The target is a DUF3109 family protein from Flavobacteriia.

Target sequence: MLIELGDTIISSEIFTKKFVCDLNRCKGACCVLGDAGAPLTTAEAKKIQQNLAEIEPYMSEEGKMIVREKGVSYLDYENEPVTTLVNGKECAFVHFDSNQTALCAIESAYRDGKIDNLKPISCSLYPIRVRKYEQFTAVQFHEWDICSAAVECGVKCETPVYQFLKAPLIRAFGEEYFRALENIAPEIDKIK

Starting antibody Fv, with each chain numbered sequentially: VH: QVQLQQSGAEVKKPGESLKISCKGSGYIFTFRYFGWVRQMPGKGLEWMGIISRGNGNTRYSPSFQGQVTISADKSISTAYMQWSSLKASDTAMYYCARLYLFSLDRPNDFGGLTITIWGQGTMVTVSS VL: DIQMTQSPSTLSASVGDRVTITCRASQSISKYLAWYQQKPGKAPKLLIYQASNLESGVPSRFSGSESGTEFTLTISSLQPDDFATYYCQQYYTSPRTFGQGTKLEIK

Here is the predicted structure of the unmutated complex.
């Protein structure tokens, strides 16, 4: 079911699907197994470049080398800026901890107080995906089998994905928009 | 209950102007897409055009391009259709419609939008 | 423009009959066809969208199907409430176009 809110059209799955990220189980697989880099705004790409010196200590050697060679971003097949990939596979800003969990170097630098910018909004919103069309912005839930642990955790915690992603939704669309999502949520079950 | 309420019947003379309205209610949000359909007395349905309320973007059927103006309020679920100079051949029932997108398979250029709610109609009579 | 040709223009039937109305598109429109019902003096009502999907609240005796550019509305067992005029509409490309209508009358 699709729901119209302001400039967006929203899948009802945002309200009905349960999702809580569990890095101990998924090991950050979504950062590694994607087909392209993370979508970026022009402002995000500039900020990553400005802070690159502070991000680099958190990056893999391969990531540092490819970013120095090709830059922080490239244009994908739809001419949209995305983060640079290592050998056409993982995001150049991925690094791995001692448990082989994929982590974002940008987020790690932010958490350590080295930079003031968050990881890209597209990464923060996953599994919510946002796409702009001529007449509206689509807001959808991406079902991906590599995230089955997050779905299981969300079900156990009784946490809809829109609640789990409150902070990035507010960052992307504002507090008034999120309050509207909260008002929709009780009506979704009645619409079915 | 989600519904469209149109302005009342009009009796006009050729050359007069007219603006009719269509207001949506009963939905917890504003309506995004409005359309207009003509039905001449004893005839079938004719598509006139569509508007996206928020941005004002329109698409007219070629037969109606330049013949009428479709507009909408940016803030409330209200759409309008207006004639600058009515003709006797404009005598018809005019339905407003709410259009809805059931899937994102064809998201561009008003593609994939289906009429889900019809207004009660506004009868326009143009005679000397 | 895509032309939608409905047949028949008028159909007489009895309560309990199985009724079929056909709509042919002048070119491929994929699944982007809707069926509407209009009773005398009333606004039309959506029955079927995307060729075969039943709108909420529409009785299950209504069904839609497609084969190539031919689209069919079927009423499996006609009820008194079903005597009306039926229209198909393509919404695959602009401008949207309606069929000319099929008047379903009591025999």

All structures and binding effects described here are computational predictions, not measurements.

The binder bearing VH L101S, F102L and D109P is predicted to fall far short of the starting design, which remains the working design. All three mutations lie in CDR-H3. VH Leu101 originally rests against target Leu2, Ile9 and Phe136, VH Phe102 grazes target Leu2, and the backbone of VH Asp109 hydrogen-bonds to target Glu134 despite their like charges. The candidate has no reliable pose. Serine would cover less hydrophobic surface and proline would restrict the backbone, but their effects cannot be separated.

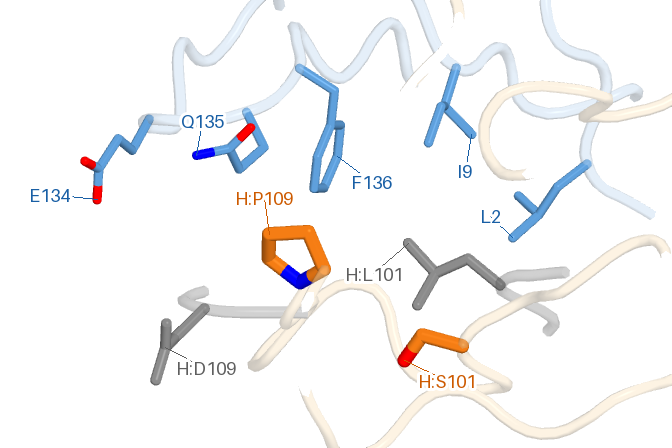
VH L101S and D109P near target Leu2, Ile9, Glu134 and Phe136, with old side chains in gray, new ones in orange and target residues in blue. Only one of the repeated predictions is pictured each time, with dashes for its possible hydrogen bonds; a bond that most other predictions lack is treated as absent in the text.

When VH S103I is applied, binding should weaken sharply, so the mutation is dropped. VH Ser103, in CDR-H3, only brushes target Leu2, yet isoleucine leaves the complex without a dependable model. So marginal a contact does not explain the result, although a bulky, branched side chain may disturb the loop's shape.

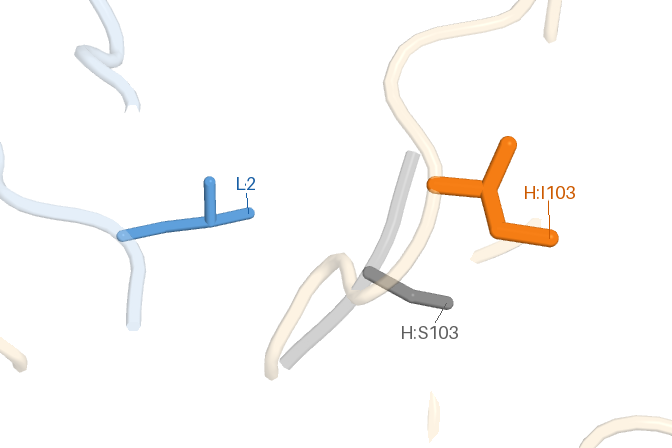
VH S103I beside target Leu2.

With VH L101F and N108K, the binder is expected to engage the target much less readily, and neither mutation is kept. Phenylalanine enlarges the side chain facing target Leu2, Ile9 and Phe136, while lysine adds charge where VH Asn108 lightly touches target Tyr133 and Glu134. No trustworthy pose emerges, and this candidate alone cannot show which mutation is responsible.

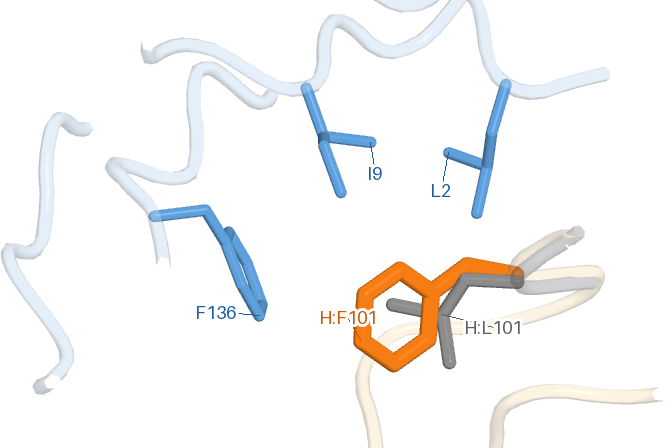
VH L101F with target Leu2, Ile9 and Phe136.

Binding is evaluated for VH Y33T and Y100M, which together hurt it severely in the prediction and are discarded. VH Tyr33, in CDR-H1, has only glancing contact with target Glu4, Gln135 and Phe136. VH Tyr100, in CDR-H3, lies against target Leu2 and hydrogen-bonds to its backbone. The candidate cannot be placed with confidence, perhaps because it loses both aromatic rings and methionine cannot stand in for a hydroxyl.

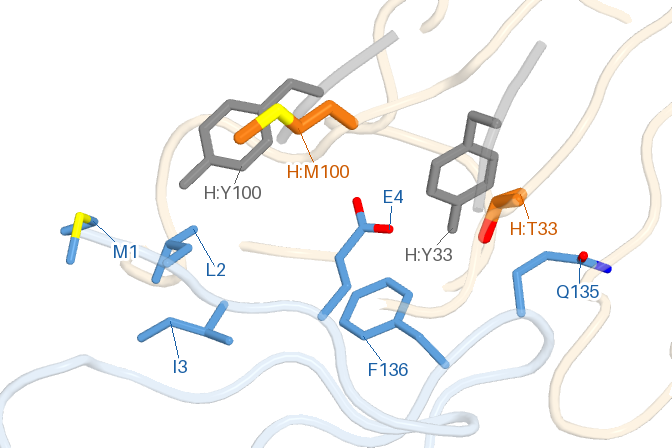
VH Y100M and Y33T near target Leu2, Glu4, Gln135 and Phe136.

The candidate carrying VL P95S outperforms the working design in the prediction and replaces it. Neither proline nor serine at this CDR-L3 position makes lasting contact with the target. The differences appear in CDR-H1: VH Ile28 now meets target Ile184, and VH Arg32 gains a backbone hydrogen bond to target Glu4 and a salt bridge with Asp7, while VH Phe29 leaves target Leu5. The benefit is presumably indirect, possibly through a shift in how VL supports the VH loops.

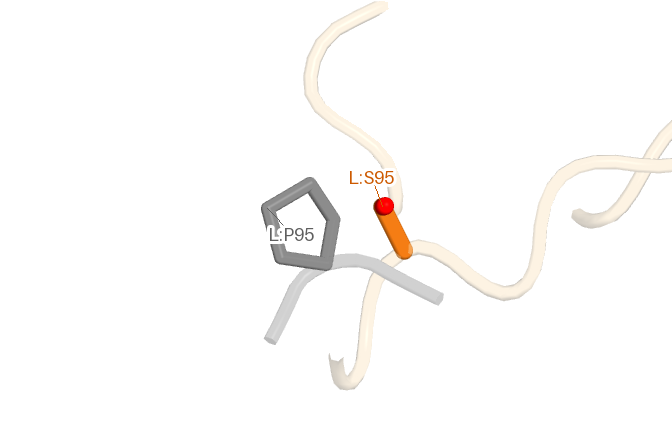
VL P95S, with no target residue close enough to be drawn.

Once VH I28W, T30Y and N108H are introduced, binding should deteriorate greatly, and the working design stands. In that design, VH Ile28 sits against target helix residues Ile184 and Glu187, and VH Thr30 hydrogen-bonds to the backbone of target Gly6. VH Asn108 contacts target Tyr133 and bonds to the Glu134 backbone. Three larger rings may crowd these sites, but without a credible pose no single mutation can be blamed.

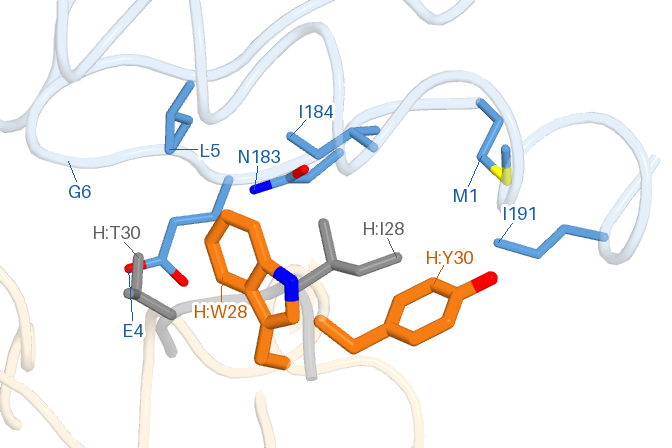
VH I28W and T30Y near target Leu5, Gly6, Asn183 and Ile184.

Given VH Y100F, the binder is predicted to bind less readily, so tyrosine stays. Phenylalanine still lies against target Leu2 but lacks the hydroxyl, and the hydrogen bond to the Leu2 backbone disappears. A new bond from VH Asn57 to target Glu134 does not make up the difference. This isolated mutation suggests that the position needs a polar tip as well as a ring.

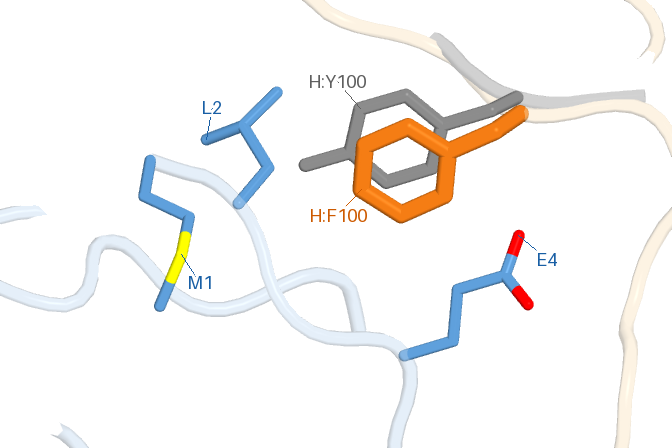
VH Y100F beside target Met1, Leu2 and Glu4.

Evaluated alone, VH L101F does major harm to computed binding and is rejected. VH Leu101 contacts target Phe136 in the working design, whereas phenylalanine yields no convincing pose. The mutation is therefore damaging even without VH N108K. Since the serine-bearing candidate also fares badly, the site may suit a medium-sized aliphatic side chain, although serine is never tested alone.

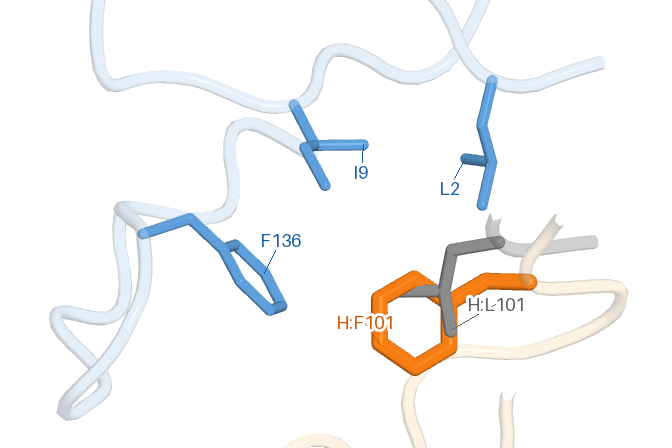
VH L101F with target Leu2, Ile9 and Phe136.

The binder bearing VH T30K, N55D and L104P is predicted to underperform the working design by a wide margin and is set aside. The mutations affect the bond from VH Thr30 to the target Gly6 backbone, the bond from VH Asn55 in CDR-H2 to target Gln135, and the packing of VH Leu104 in CDR-H3 against target Leu2, Phe136 and Gln140. No pose is well supported. Proline could both reduce that packing and distort the loop, though either new charge may contribute.

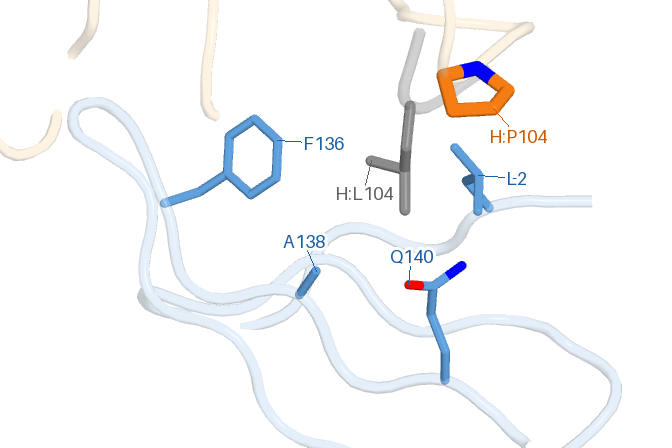
VH L104P laid onto the earlier design's pose, with target Leu2, Phe136, Ala138 and Gln140.

When VH R32L and N57D are applied, binding should strengthen, and this candidate becomes the working design. VH Arg32 had formed a salt bridge with target Asp7 and hydrogen bonds to the backbones of Gly6, Asp7 and Gln135. Leucine gives these up but keeps the backbone bond to target Glu4 and nestles against Glu4, Asp7, Ile9 and Phe136.

In CDR-H2, VH Asn57 had only skimmed target Glu134 and Gln135, and aspartate brings a like charge near Glu134. Elsewhere, VH Tyr33 gains packing with target Phe136, and VH Ser52 contacts target Gln135 and bonds to its backbone. Closer packing plausibly outweighs the lost polar contacts, but neither mutation can be credited individually.

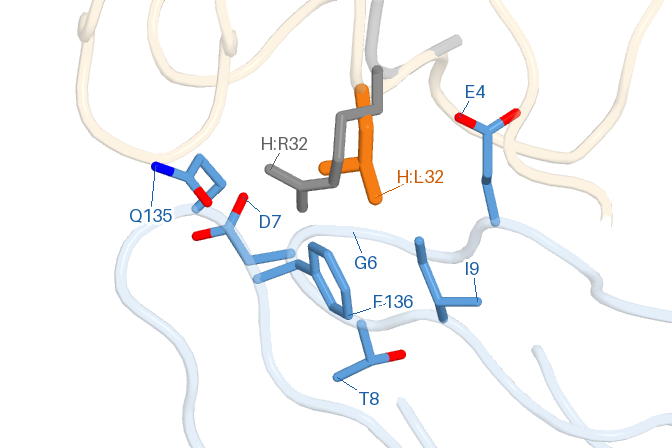
VH R32L among target Glu4, Gly6, Asp7, Ile9, Gln135 and Phe136.

With VH G54R, the binder is expected to bind about as before, and the working design is unchanged. Glycine at this CDR-H2 position scarcely reaches target Asp7 and Gln135. Arginine lies along both, touches Phe136 and hydrogen-bonds to the Tyr133 backbone. However, VH Tyr33 loses target Phe136 and VH Ser52 loses its hold on target Gln135, so gains and losses appear to cancel.

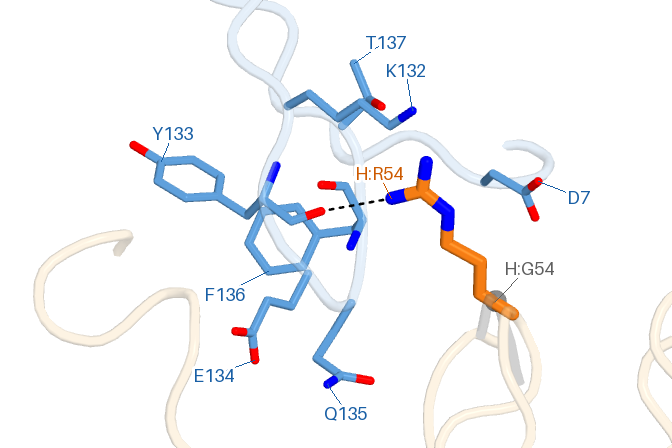
VH G54R near target Asp7, Tyr133, Gln135 and Phe136.

Binding is next evaluated for VH L104Y, which makes little predicted difference and is not adopted. Tyrosine preserves leucine's contacts with target Leu2, Phe136 and Gln140, extends to Ile9 and Ala138, and hydrogen-bonds to the backbones of Ile9 and Ser11. A ring evidently fits here. Its benefit may be offset by the loss of VH Tyr33 packing on target Phe136 and of the VH Ser52 bond to target Gln135.

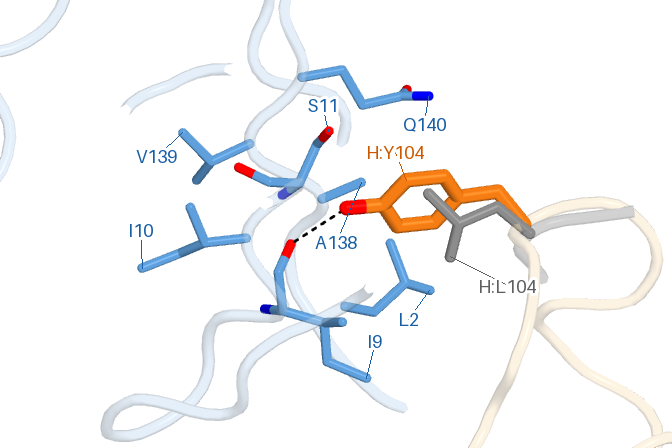
VH L104Y with target Leu2, Ile9, Ser11, Ala138 and Gln140.

The candidate carrying VH L32N, Y100F and F110N performs far below the working design in the prediction and is not retained. Polar asparagines replace VH Leu32, which contacts target Ile9 and Phe136 among others, and VH Phe110, which rests on target Gln135 from CDR-H3. No reliable pose remains. VH Y100F is already unfavorable alone, and the loss of hydrophobic surface may compound its effect.

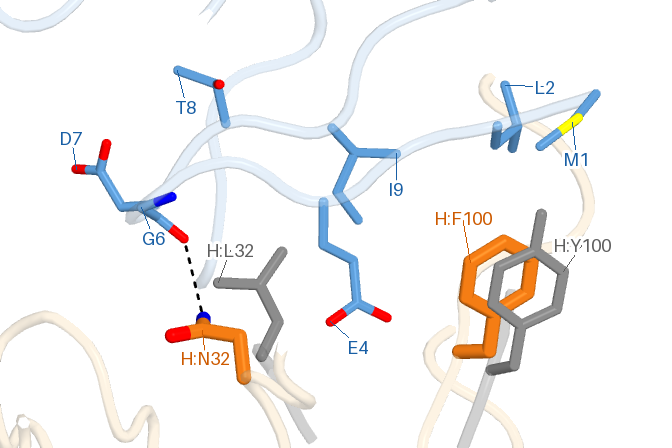
VH L32N and Y100F near target Leu2, Glu4, Asp7 and Ile9.

When VH G54R and F110Y are combined, binding should persist roughly unchanged, and neither is carried forward. VH Arg54 reaches target Asp7 and Gln135 more fully than glycine does, and VH Tyr110 rests on Gln135 as phenylalanine did. VH Tyr33 again loses target Phe136, while VH Ser52 and Asn55 lose bonds to the backbones of target Gln135 and Glu134, respectively. The outcome resembles that of VH G54R alone, suggesting that the extra hydroxyl is tolerated but adds little.

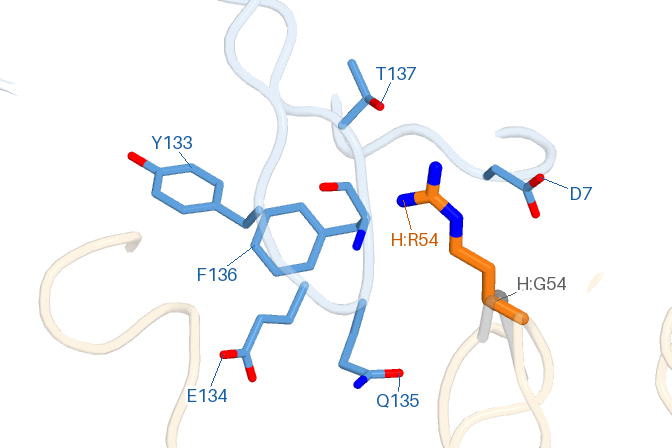
VH G54R near target Asp7, Glu134 and Gln135.

With VH Y33F, S52Q and L104F, the binder is predicted to bind more readily and becomes the working design. VH Phe33 keeps tyrosine's contact with target Gln135 but not Phe136. VH Gln52 preserves serine's packing and backbone bond at target Gln135, and its longer side chain also hydrogen-bonds to target Asp7. VH Phe104 adds target Ile9 and Ala138 to the surface covered by leucine.

Nearby, VH Leu101 regains target Ile9, and VH Asp109 recovers its backbone bond to target Glu134, along with the close like charge. VH Thr30 and Arg53 lose bonds to the target Gly6 backbone, and VH Leu32 leaves target Phe136. The mutations share the credit, particularly as tyrosine at VH position 104 covers the same surface without a net gain.

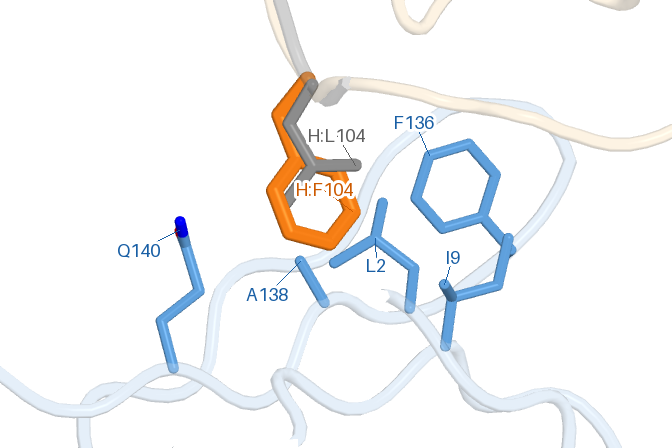
VH L104F against target Leu2, Ile9, Phe136, Ala138 and Gln140.

This design is the best overall, combining VL P95S with VH R32L, Y33F, S52Q, N57D and L104F. It is predicted to bind far better than the starting design, although its modelled interface is only moderately certain.

Final sequence: VH: QVQLQQSGAEVKKPGESLKISCKGSGYIFTFLFFGWVRQMPGKGLEWMGIIQRGNGDTRYSPSFQGQVTISADKSISTAYMQWSSLKASDTAMYYCARLYLFSFDRPNDFGGLTITIWGQGTMVTVSS VL: DIQMTQSPSTLSASVGDRVTITCRASQSISKYLAWYQQKPGKAPKLLIYQASNLESGVPSRFSGSESGTEFTLTISSLQPDDFATYYCQQYYTSSRTFGQGTKLEIK

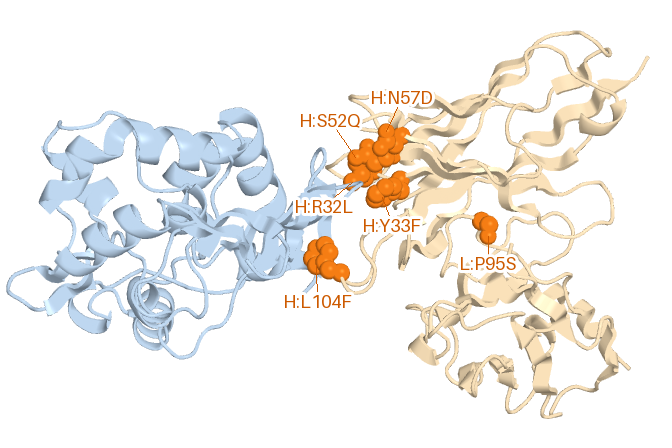
The whole final complex, with the target in pale blue, the binder in pale orange and side chains that differ from the start as orange spheres.

The predictions favor a binder that covers the target's strand residues Leu2, Ile9, Phe136 and Ala138 with hydrophobic side chains, here leucines at VH 32 and 101 and phenylalanine at VH 104. Beside this patch, VH Tyr100 hydrogen-bonds to the target Leu2 backbone and VH Arg98 forms a salt bridge with target Glu4. The target's Glu134 and Gln135 loop takes hydrogen bonds from VH Gln52, Asp57, Asn108 and Asp109, with the rings of VH Phe33 and Phe110 against Gln135. VH Pro107 rests on target Tyr133 and Phe136, and VH Ile28 and Phe29 cover target Ile184. Serine is preferred to proline at VL 95, away from direct contact.

The clearest changes to avoid are phenylalanine at VH 101, isoleucine at VH 103 and removal of the VH Tyr100 hydroxyl. Prolines at VH 104 and 109, large rings at VH 28 and 30, and asparagines at VH 32 and 110 are suspect, but only as parts of unfavorable combinations. Added contacts, such as those of VH Arg54 or Tyr104, bring no predicted advantage when neighboring ones are lost.